Single replacements in a minibinder against a bacterial glutaredoxin domain-containing protein

Target sequence: MTQPKQYIIYSTPTCGYCRLLKDWLTEQGVAFENVDVAMDPKRGQEMIQKTGQMGVPVSLITLADNREEIILGFDQRRIAALLGLPR

Starting sequence of the 90-residue binder: SSNHKSEEEILQMMRNFFKTFIEKNGKKIKEMGIADDTEKVVKEIEKEKSAKKAVKHFKRFVKAIRKKAPPNWVHFLGRIAKGFEREANQ

Co-folded model of the target and the binder:
Amino acid sequence: MTQPKQYIIYSTPTCGYCRLLKDWLTEQGVAFENVDVAMDPKRGQEMIQKTGQMGVPVSLITLADNREEIILGFDQRRIAALLGLPR
Amino acid sequence: SSNHKSEEEILQMMRNFFKTFIEKNGKKIKEMGIADDTEKVVKEIEKEKSAKKAVKHFKRFVKAIRKKAPPNWVHFLGRIAKGFEREANQ
């Protein structure tokens, strides 16, 4: 497993896939910051600015080499590949 | 006093939000048929001096697009409007 320098999840409290993603990352031992885009409208604007997306979850991952990766939805296979998590 | 946003800051945040919304979603806004709704709310908020009144314009916009935009758009925009309402009511 390659730990990211930063893992931000943009979410809302009522988002089921957001909960599934957070539960899975917790199981894998991956630290993340949860950002409730409804509680902080500036962080909601930030999400749109970076992705153009109007839905959650969105993962903003800063890798160990400082590359920034943005993953839309609960794309478990893509995240696992980026972080070297089990198949 | 130290963590509260001024009324003008809240208004500018709403204007910036809609600027970003349009810049990143312009094609989808046209395809869904909400371009006129979006132009209306932008003009209403641009000339508004009250953050609470601007929030009312935002909420009316969300209601106006409910049957035109996908449910995730309506949900997200509604939650953002409530976020600005919390800011305006501090």

The site on the target comprised a helical stretch from Pro41 to Gln49 and loop residues around it: Thr12, Thr14, Cys15, Val37 to Asp40, Gly52 and Met54 to Val56. The binder approached it with helix 1, which lay along the target's Gln45, Ile48 and Gln49, and helix 4, which reached from the target's Met54 to its Pro41 and Met39. All structures and binding effects described here came from computation, and none was measured. In each round a script made one replacement in the parent sequence, the best design up to that point.

Round 1 tested p.Phe76Tyr in binder helix 4, where the phenylalanine packed against the target's Val37, Gly44, Met47, Ile48 and Met54. The variant was predicted to bind far more weakly and was dropped. It could not be placed reliably on the target. Tyrosine adds only a hydroxyl, but in such nonpolar surroundings that group probably lacked both room and a hydrogen-bonding partner.

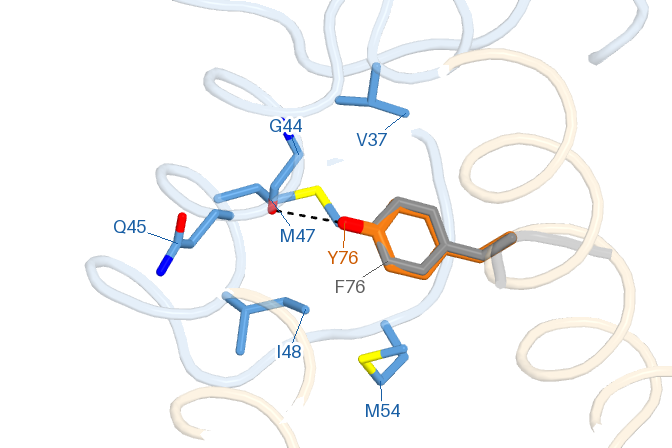
Binder p.Phe76Tyr, with the old side chain in gray, the new one in orange, and target residues including Val37, Met47, Ile48 and Met54 in blue. Dashes in these pictures mark polar contacts in a single prediction; the text follows the consensus of the predictions, so the two can differ.

Round 2 introduced p.Met13Glu in helix 1, where the methionine only grazed the target's Lys42 and Gln45. This was expected to enhance affinity, and the variant became the parent sequence. Glu13 rested against the target's Lys42. Elsewhere, binder Asn16 lost a backbone hydrogen bond to the target's Gln45, while binder Glu87 settled on the target's Pro41, near the like-charged Asp40. Glutamate is a natural neighbor for lysine, but no salt bridge appeared, and the cause of the gain remained uncertain.

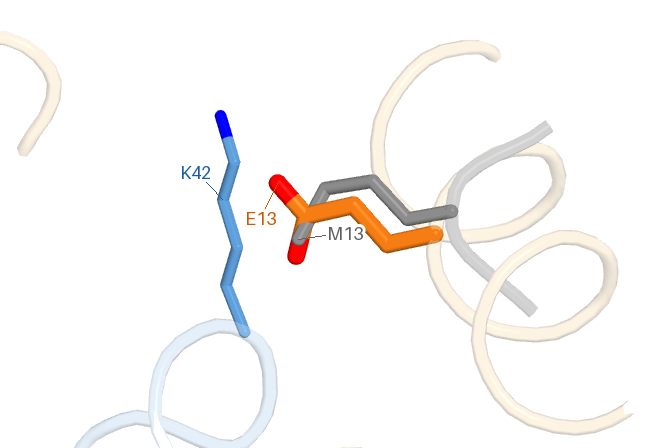
Binder p.Met13Glu beside target Lys42.

In round 3 the replacement was p.Thr20Ile. This helix 1 threonine formed a hydrogen bond with the target's Gln45 and packed against Gln45, Ile48 and Gln49. The modelled interaction got weaker, so threonine stayed. Isoleucine kept the packing but, having no hydroxyl, lost the hydrogen bond. A new backbone hydrogen bond from binder Phe17 to the target's Gln45 apparently did not compensate.

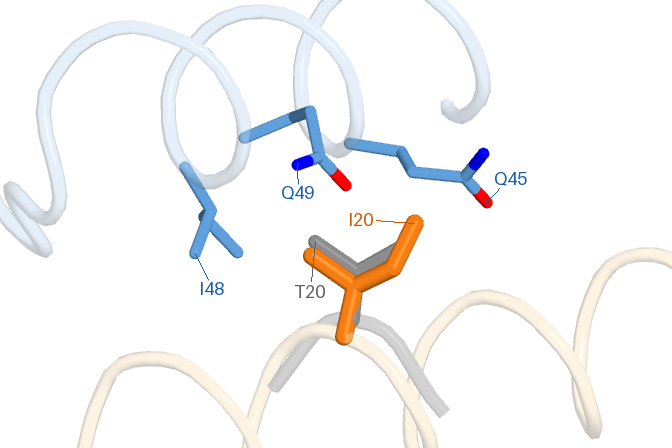
Binder p.Thr20Ile with target Gln45, Ile48 and Gln49.

Round 4 brought p.Glu87Met near the end of helix 4, where the glutamate lay on the target's Pro41 and close to its Asp40. The variant ranked about the same and was not kept. Methionine preserved the proline contact and removed the pairing of negative charges, which suggested that any repulsion there had cost little.

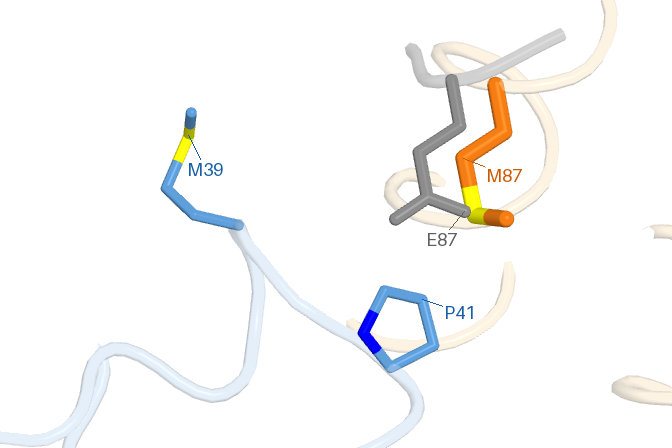
Binder p.Glu87Met near target Met39 and Pro41.

Round 5 made the replacement p.Glu13Tyr, at the binder position that leaned on the target's Lys42. A large reduction in affinity was expected, and Glu13 remained. Tyrosine still touched the lysine, and binder Asn16 regained its backbone hydrogen bond to the target's Gln45, so the contacts did not explain the loss. The bulky, rigid ring may have been hard to accommodate.

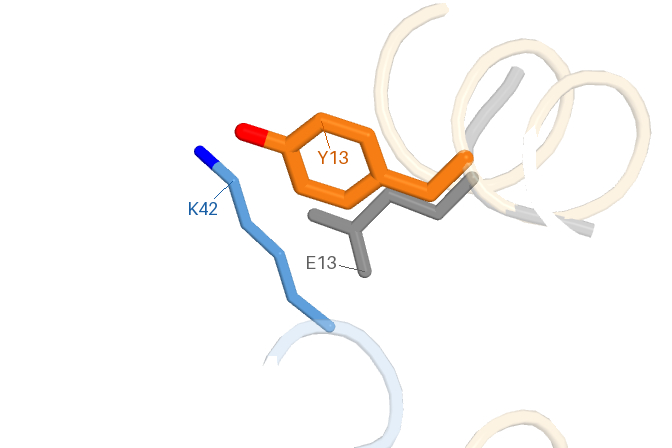
Binder p.Glu13Tyr next to target Lys42.

With p.Phe76Leu, round 6 returned to the binder ring held among the target's Val37, Gly44, Met47, Ile48 and Met54. The change was computed to be highly unfavorable and was discarded. No dependable bound arrangement emerged. Leucine is hydrophobic but smaller and branched, and probably could not fill the space of a flat ring. Taken with the tyrosine result, this implied a pocket sensitive to shape as well as polarity.

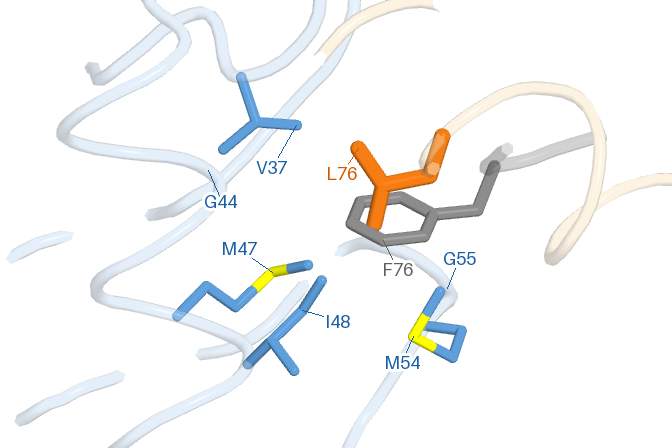
Binder p.Phe76Leu among target Val37, Gly44, Met47, Ile48, Met54 and Gly55.

Round 7 examined p.Arg86Phe in helix 4. In the parent sequence, the arginine made hydrogen bonds to the backbone of the target's Ala38 and Met39 and packed against Met39. The variant ranked worse and was set aside. Phenylalanine found no lasting contact with the target. An exposed loop backbone offers carbonyl oxygens, which suit arginine's long reach and hydrogen-bond donors, and losing that match was the likely cost.

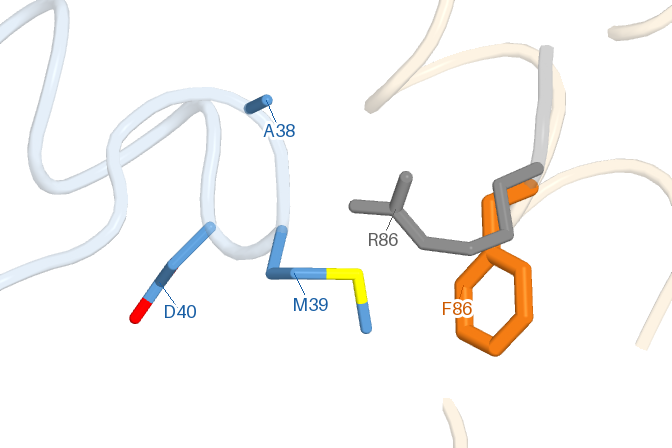
Binder p.Arg86Phe by target Ala38, Met39 and Asp40.

Next came p.Phe17Gln in round 8, at a helix 1 ring that lay against the target's Gln45 and Ile48. The modelled interaction became much weaker, and phenylalanine was retained. The prediction no longer settled on a trustworthy complex. A flexible polar amide was presumably a poor substitute for the broad nonpolar face that covered the target's Ile48.

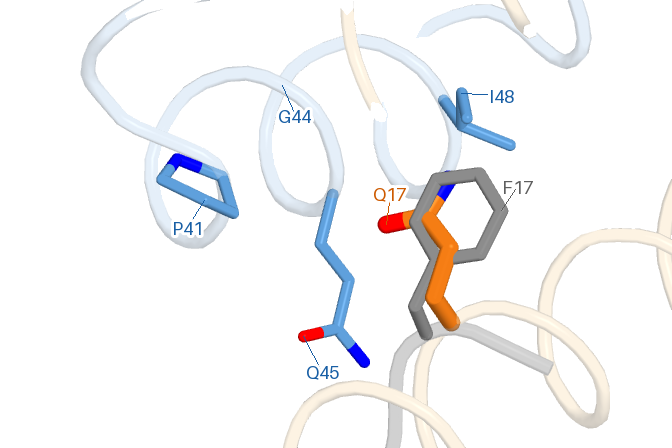
Binder p.Phe17Gln with target Pro41, Gly44, Gln45 and Ile48.

Round 9 tried p.Arg86Leu, again exchanging the arginine that bonded to the backbone of the target's Ala38 and Met39. This design was predicted to bind much more weakly and went no further. Leucine held no stable contact with the target, and binder Glu13 also came away from the target's Lys42. Both hydrophobic replacements at position 86 had thus lost hold of the loop, consistent with a need for the arginine's hydrogen bonds.

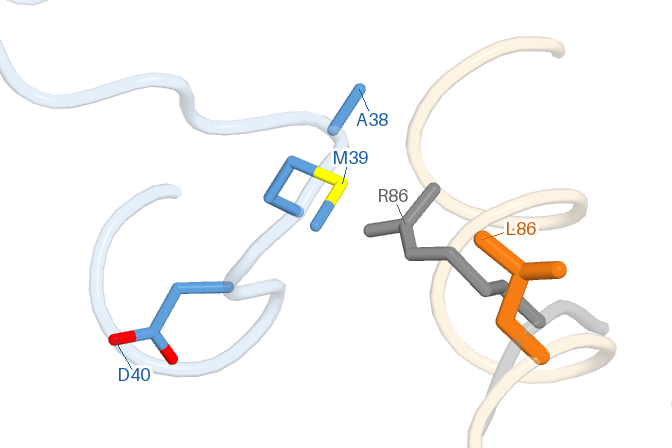
Binder p.Arg86Leu by target Ala38, Met39 and Asp40.

Round 10 concerned p.Phe21Met in helix 1, where the ring packed against the target's Met54. The variant was predicted to bind more tightly and took over as the parent sequence. Met21 kept that contact, and hydrogen bonds appeared elsewhere, from binder Asn25 to the backbone of the target's Gly52 and from binder His75 to the target's Thr12. A slimmer, more flexible side chain may have let both helices sit more closely on the target.

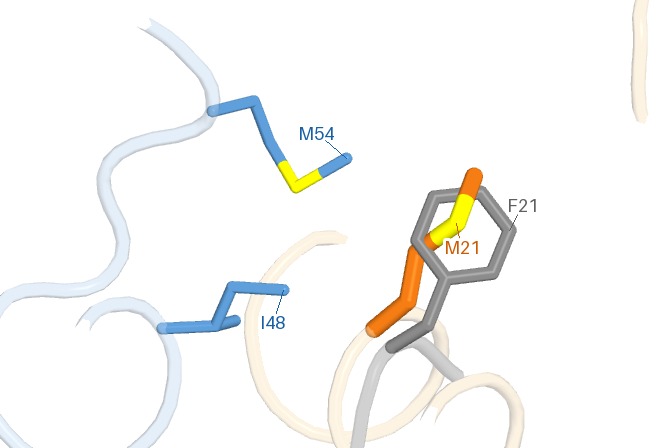
Binder p.Phe21Met with target Ile48 and Met54.

In round 11, p.Arg79Glu reversed the charge of a helix 4 residue that touched the target's Thr12 and Ala38. The replacement was computed to be favorable and was carried forward, joining Glu13 and Met21 in the parent sequence. Glutamate kept only the contact with the target's Thr12 and gained no new partner, so the contacts left the improvement unexplained. Less crowding or a better balance of charge was possible.

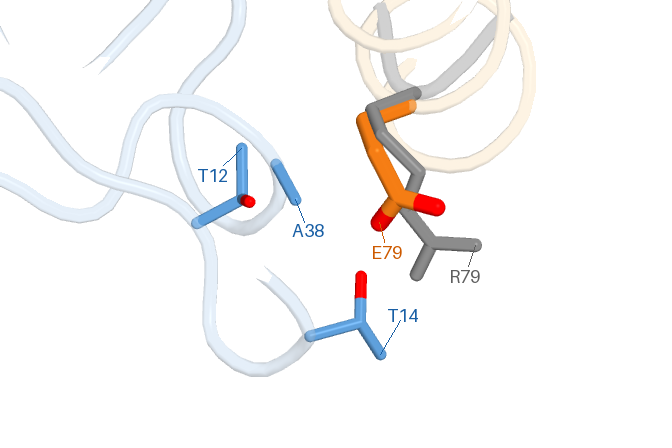
Binder p.Arg79Glu near target Thr12, Thr14 and Ala38.

Round 12 applied p.Ile80Lys to the helix 4 isoleucine that sat against the target's Val37 and Pro41. The variant ranked far worse, leaving the parent sequence as it was. Its position on the target could not be modelled with confidence. Valine and proline offer a nonpolar surface, and burying a charged amine against it was probably too costly.

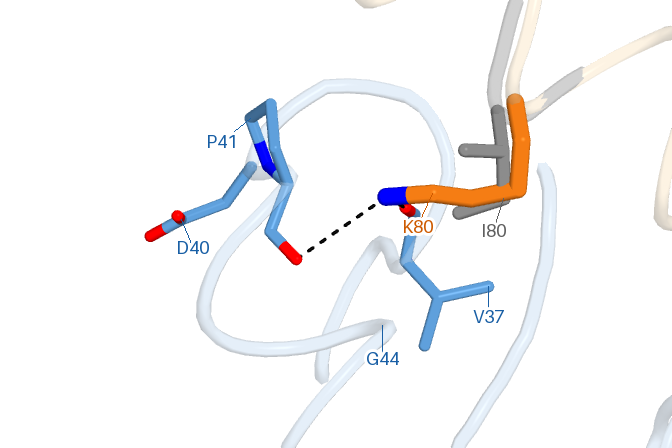
Binder p.Ile80Lys among target Val37, Asp40, Pro41 and Gly44.

Round 13 tested p.Glu87Ile, at the binder glutamate touching the target's Pro41 near Asp40. Affinity was expected to stay about level, and the replacement was not adopted. Like methionine, isoleucine packed on the proline and removed the like charge without benefit, as might be expected at the rim of an interface.

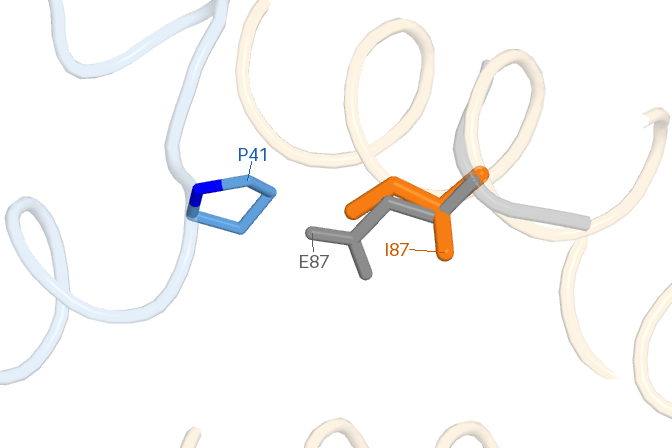
Binder p.Glu87Ile beside target Pro41.

For round 14, p.Glu13Leu replaced the binder glutamate resting on the target's Lys42. The modelled interaction was essentially unchanged, and glutamate was kept. Leucine also packed against the lysine, presumably along its hydrocarbon stem. A negative charge therefore seemed unnecessary at this position in the current parent sequence.

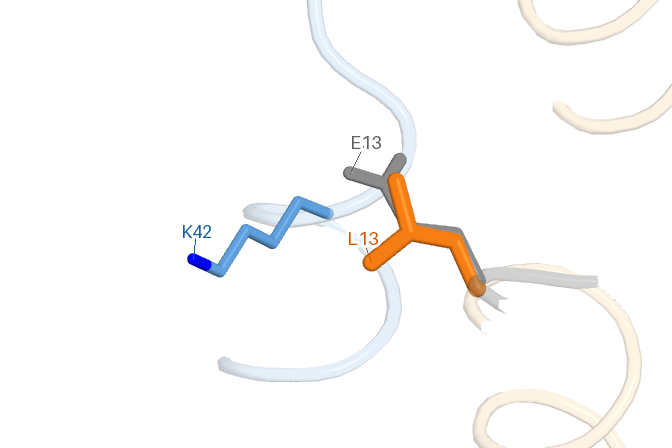
Binder p.Glu13Leu next to target Lys42.

Round 15 used p.Glu87Asp to shorten the acidic binder side chain that lay on the target's Pro41 and near its Asp40. The change was computed to be neutral and was not retained. Aspartate only brushed the proline and was no longer close to the target's Asp40. Even the packing at position 87 thus appeared to contribute little.

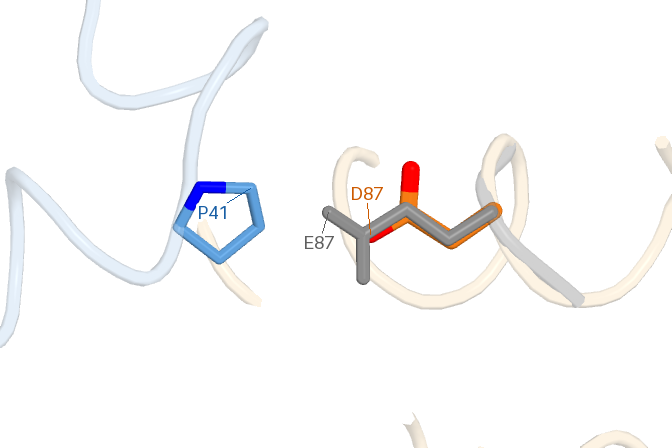
Binder p.Glu87Asp beside target Pro41.

In round 16, p.Phe84Ile altered a helix 4 ring that packed on the target's Pro41. The variant was predicted to bind about as well as the parent sequence, which stayed in place. Isoleucine maintained the contact, binder Asn72 reached the target's Gly55, and binder Glu87 was no longer near the target's Asp40. The proline apparently did not require an aromatic partner.

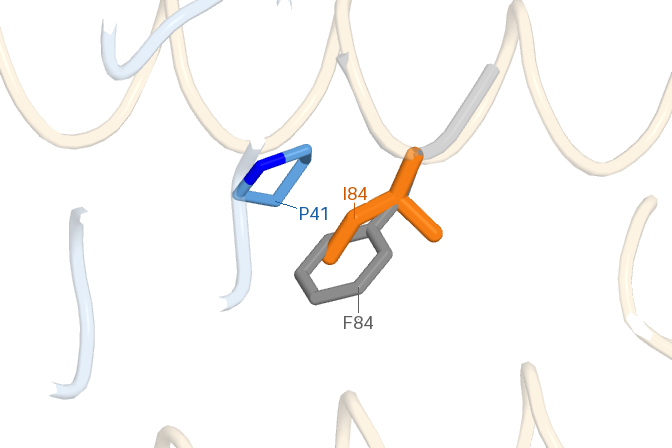
Binder p.Phe84Ile against target Pro41.

Round 17 introduced p.Asn25Val in helix 1, where the asparagine formed a hydrogen bond to the backbone of the target's Gly52. The ranking hardly moved, and asparagine remained. Valine gave up the bond and packed against the target's Met54 instead. The nonpolar contact may have offset the lost polar one, or neither mattered greatly.

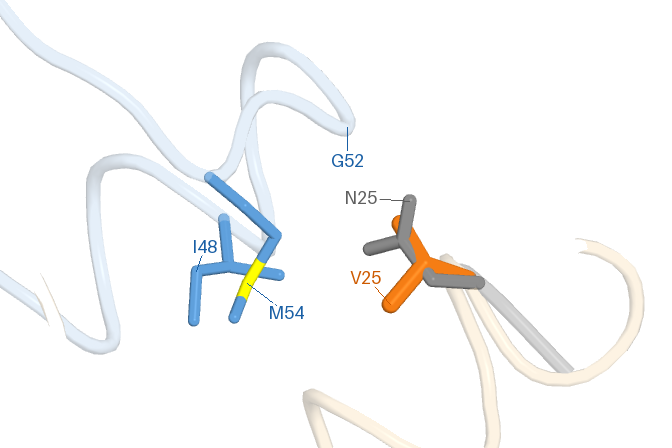
Binder p.Asn25Val with target Ile48, Gly52 and Met54.

Round 18 tried p.Phe84Trp, enlarging the binder ring that covered the target's Pro41. No appreciable change in affinity was expected, so the parent sequence was kept. Tryptophan packed on the same proline, and binder Asn72 again touched the target's Gly55. With a smaller and a larger hydrophobic residue both tolerated, position 84 seemed to have room to spare.

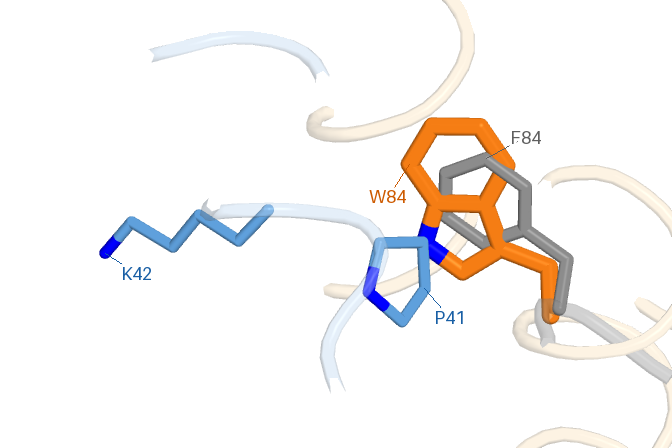
Binder p.Phe84Trp near target Pro41 and Lys42.

Round 19 tested p.Glu13Gln, exchanging the binder acid on the target's Lys42 for its amide. The variant ranked on a par with the parent sequence and was not taken forward. Glutamine made only glancing contact with the target's Lys42 and Gln45. Neither charge nor close packing seemed essential here, which left the earlier advantage of glutamate over methionine without a simple explanation.

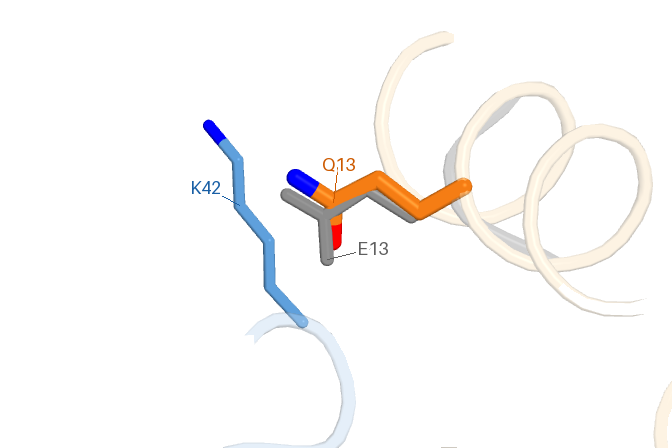
Binder p.Glu13Gln next to target Lys42.

The best design overall was the one reached in round 11, p.Met13Glu + p.Phe21Met + p.Arg79Glu. It ranked far better than the starting design, and its interface was predicted with confidence.

Final binder sequence: SSNHKSEEEILQEMRNFFKTMIEKNGKKIKEMGIADDTEKVVKEIEKEKSAKKAVKHFKRFVKAIRKKAPPNWVHFLGEIAKGFEREANQ

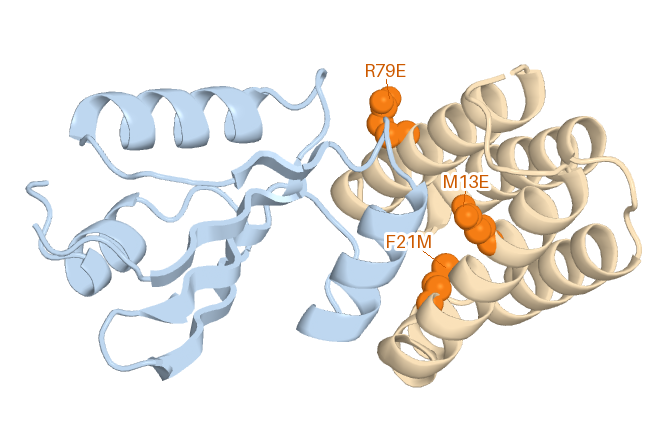
The whole final complex, with the target in pale blue, the binder in pale orange and the side chains that differ from the start as orange spheres.

The predictions favored a binder built on a closely fitted nonpolar core: Phe76 among the target's Val37, Gly44, Met47, Ile48 and Met54, Phe17 against its Gln45 and Ile48, and Ile80 against its Val37 and Pro41. Over the target's Met54, flexible methionine was preferred to phenylalanine at binder position 21, alongside the untested Trp73 and Leu77. Around this core, the predictions favored hydrogen-bonding side chains, with binder Thr20 meeting the target's Gln45 and binder Arg86 reaching the backbone at its Ala38. Glutamate was preferred to arginine at position 79, near the target's Thr12.

The rim was more permissive in the models. Glutamate, leucine and glutamine served equally at binder position 13, as did asparagine and valine at 25, hydrophobic residues of different sizes at 84, and acidic or hydrophobic ones at 87. The changes to avoid, by these predictions, were a polar or charged group in the core, a smaller side chain at 76, a hydrophobic residue in place of Thr20 or Arg86, and a bulky aromatic ring at 13.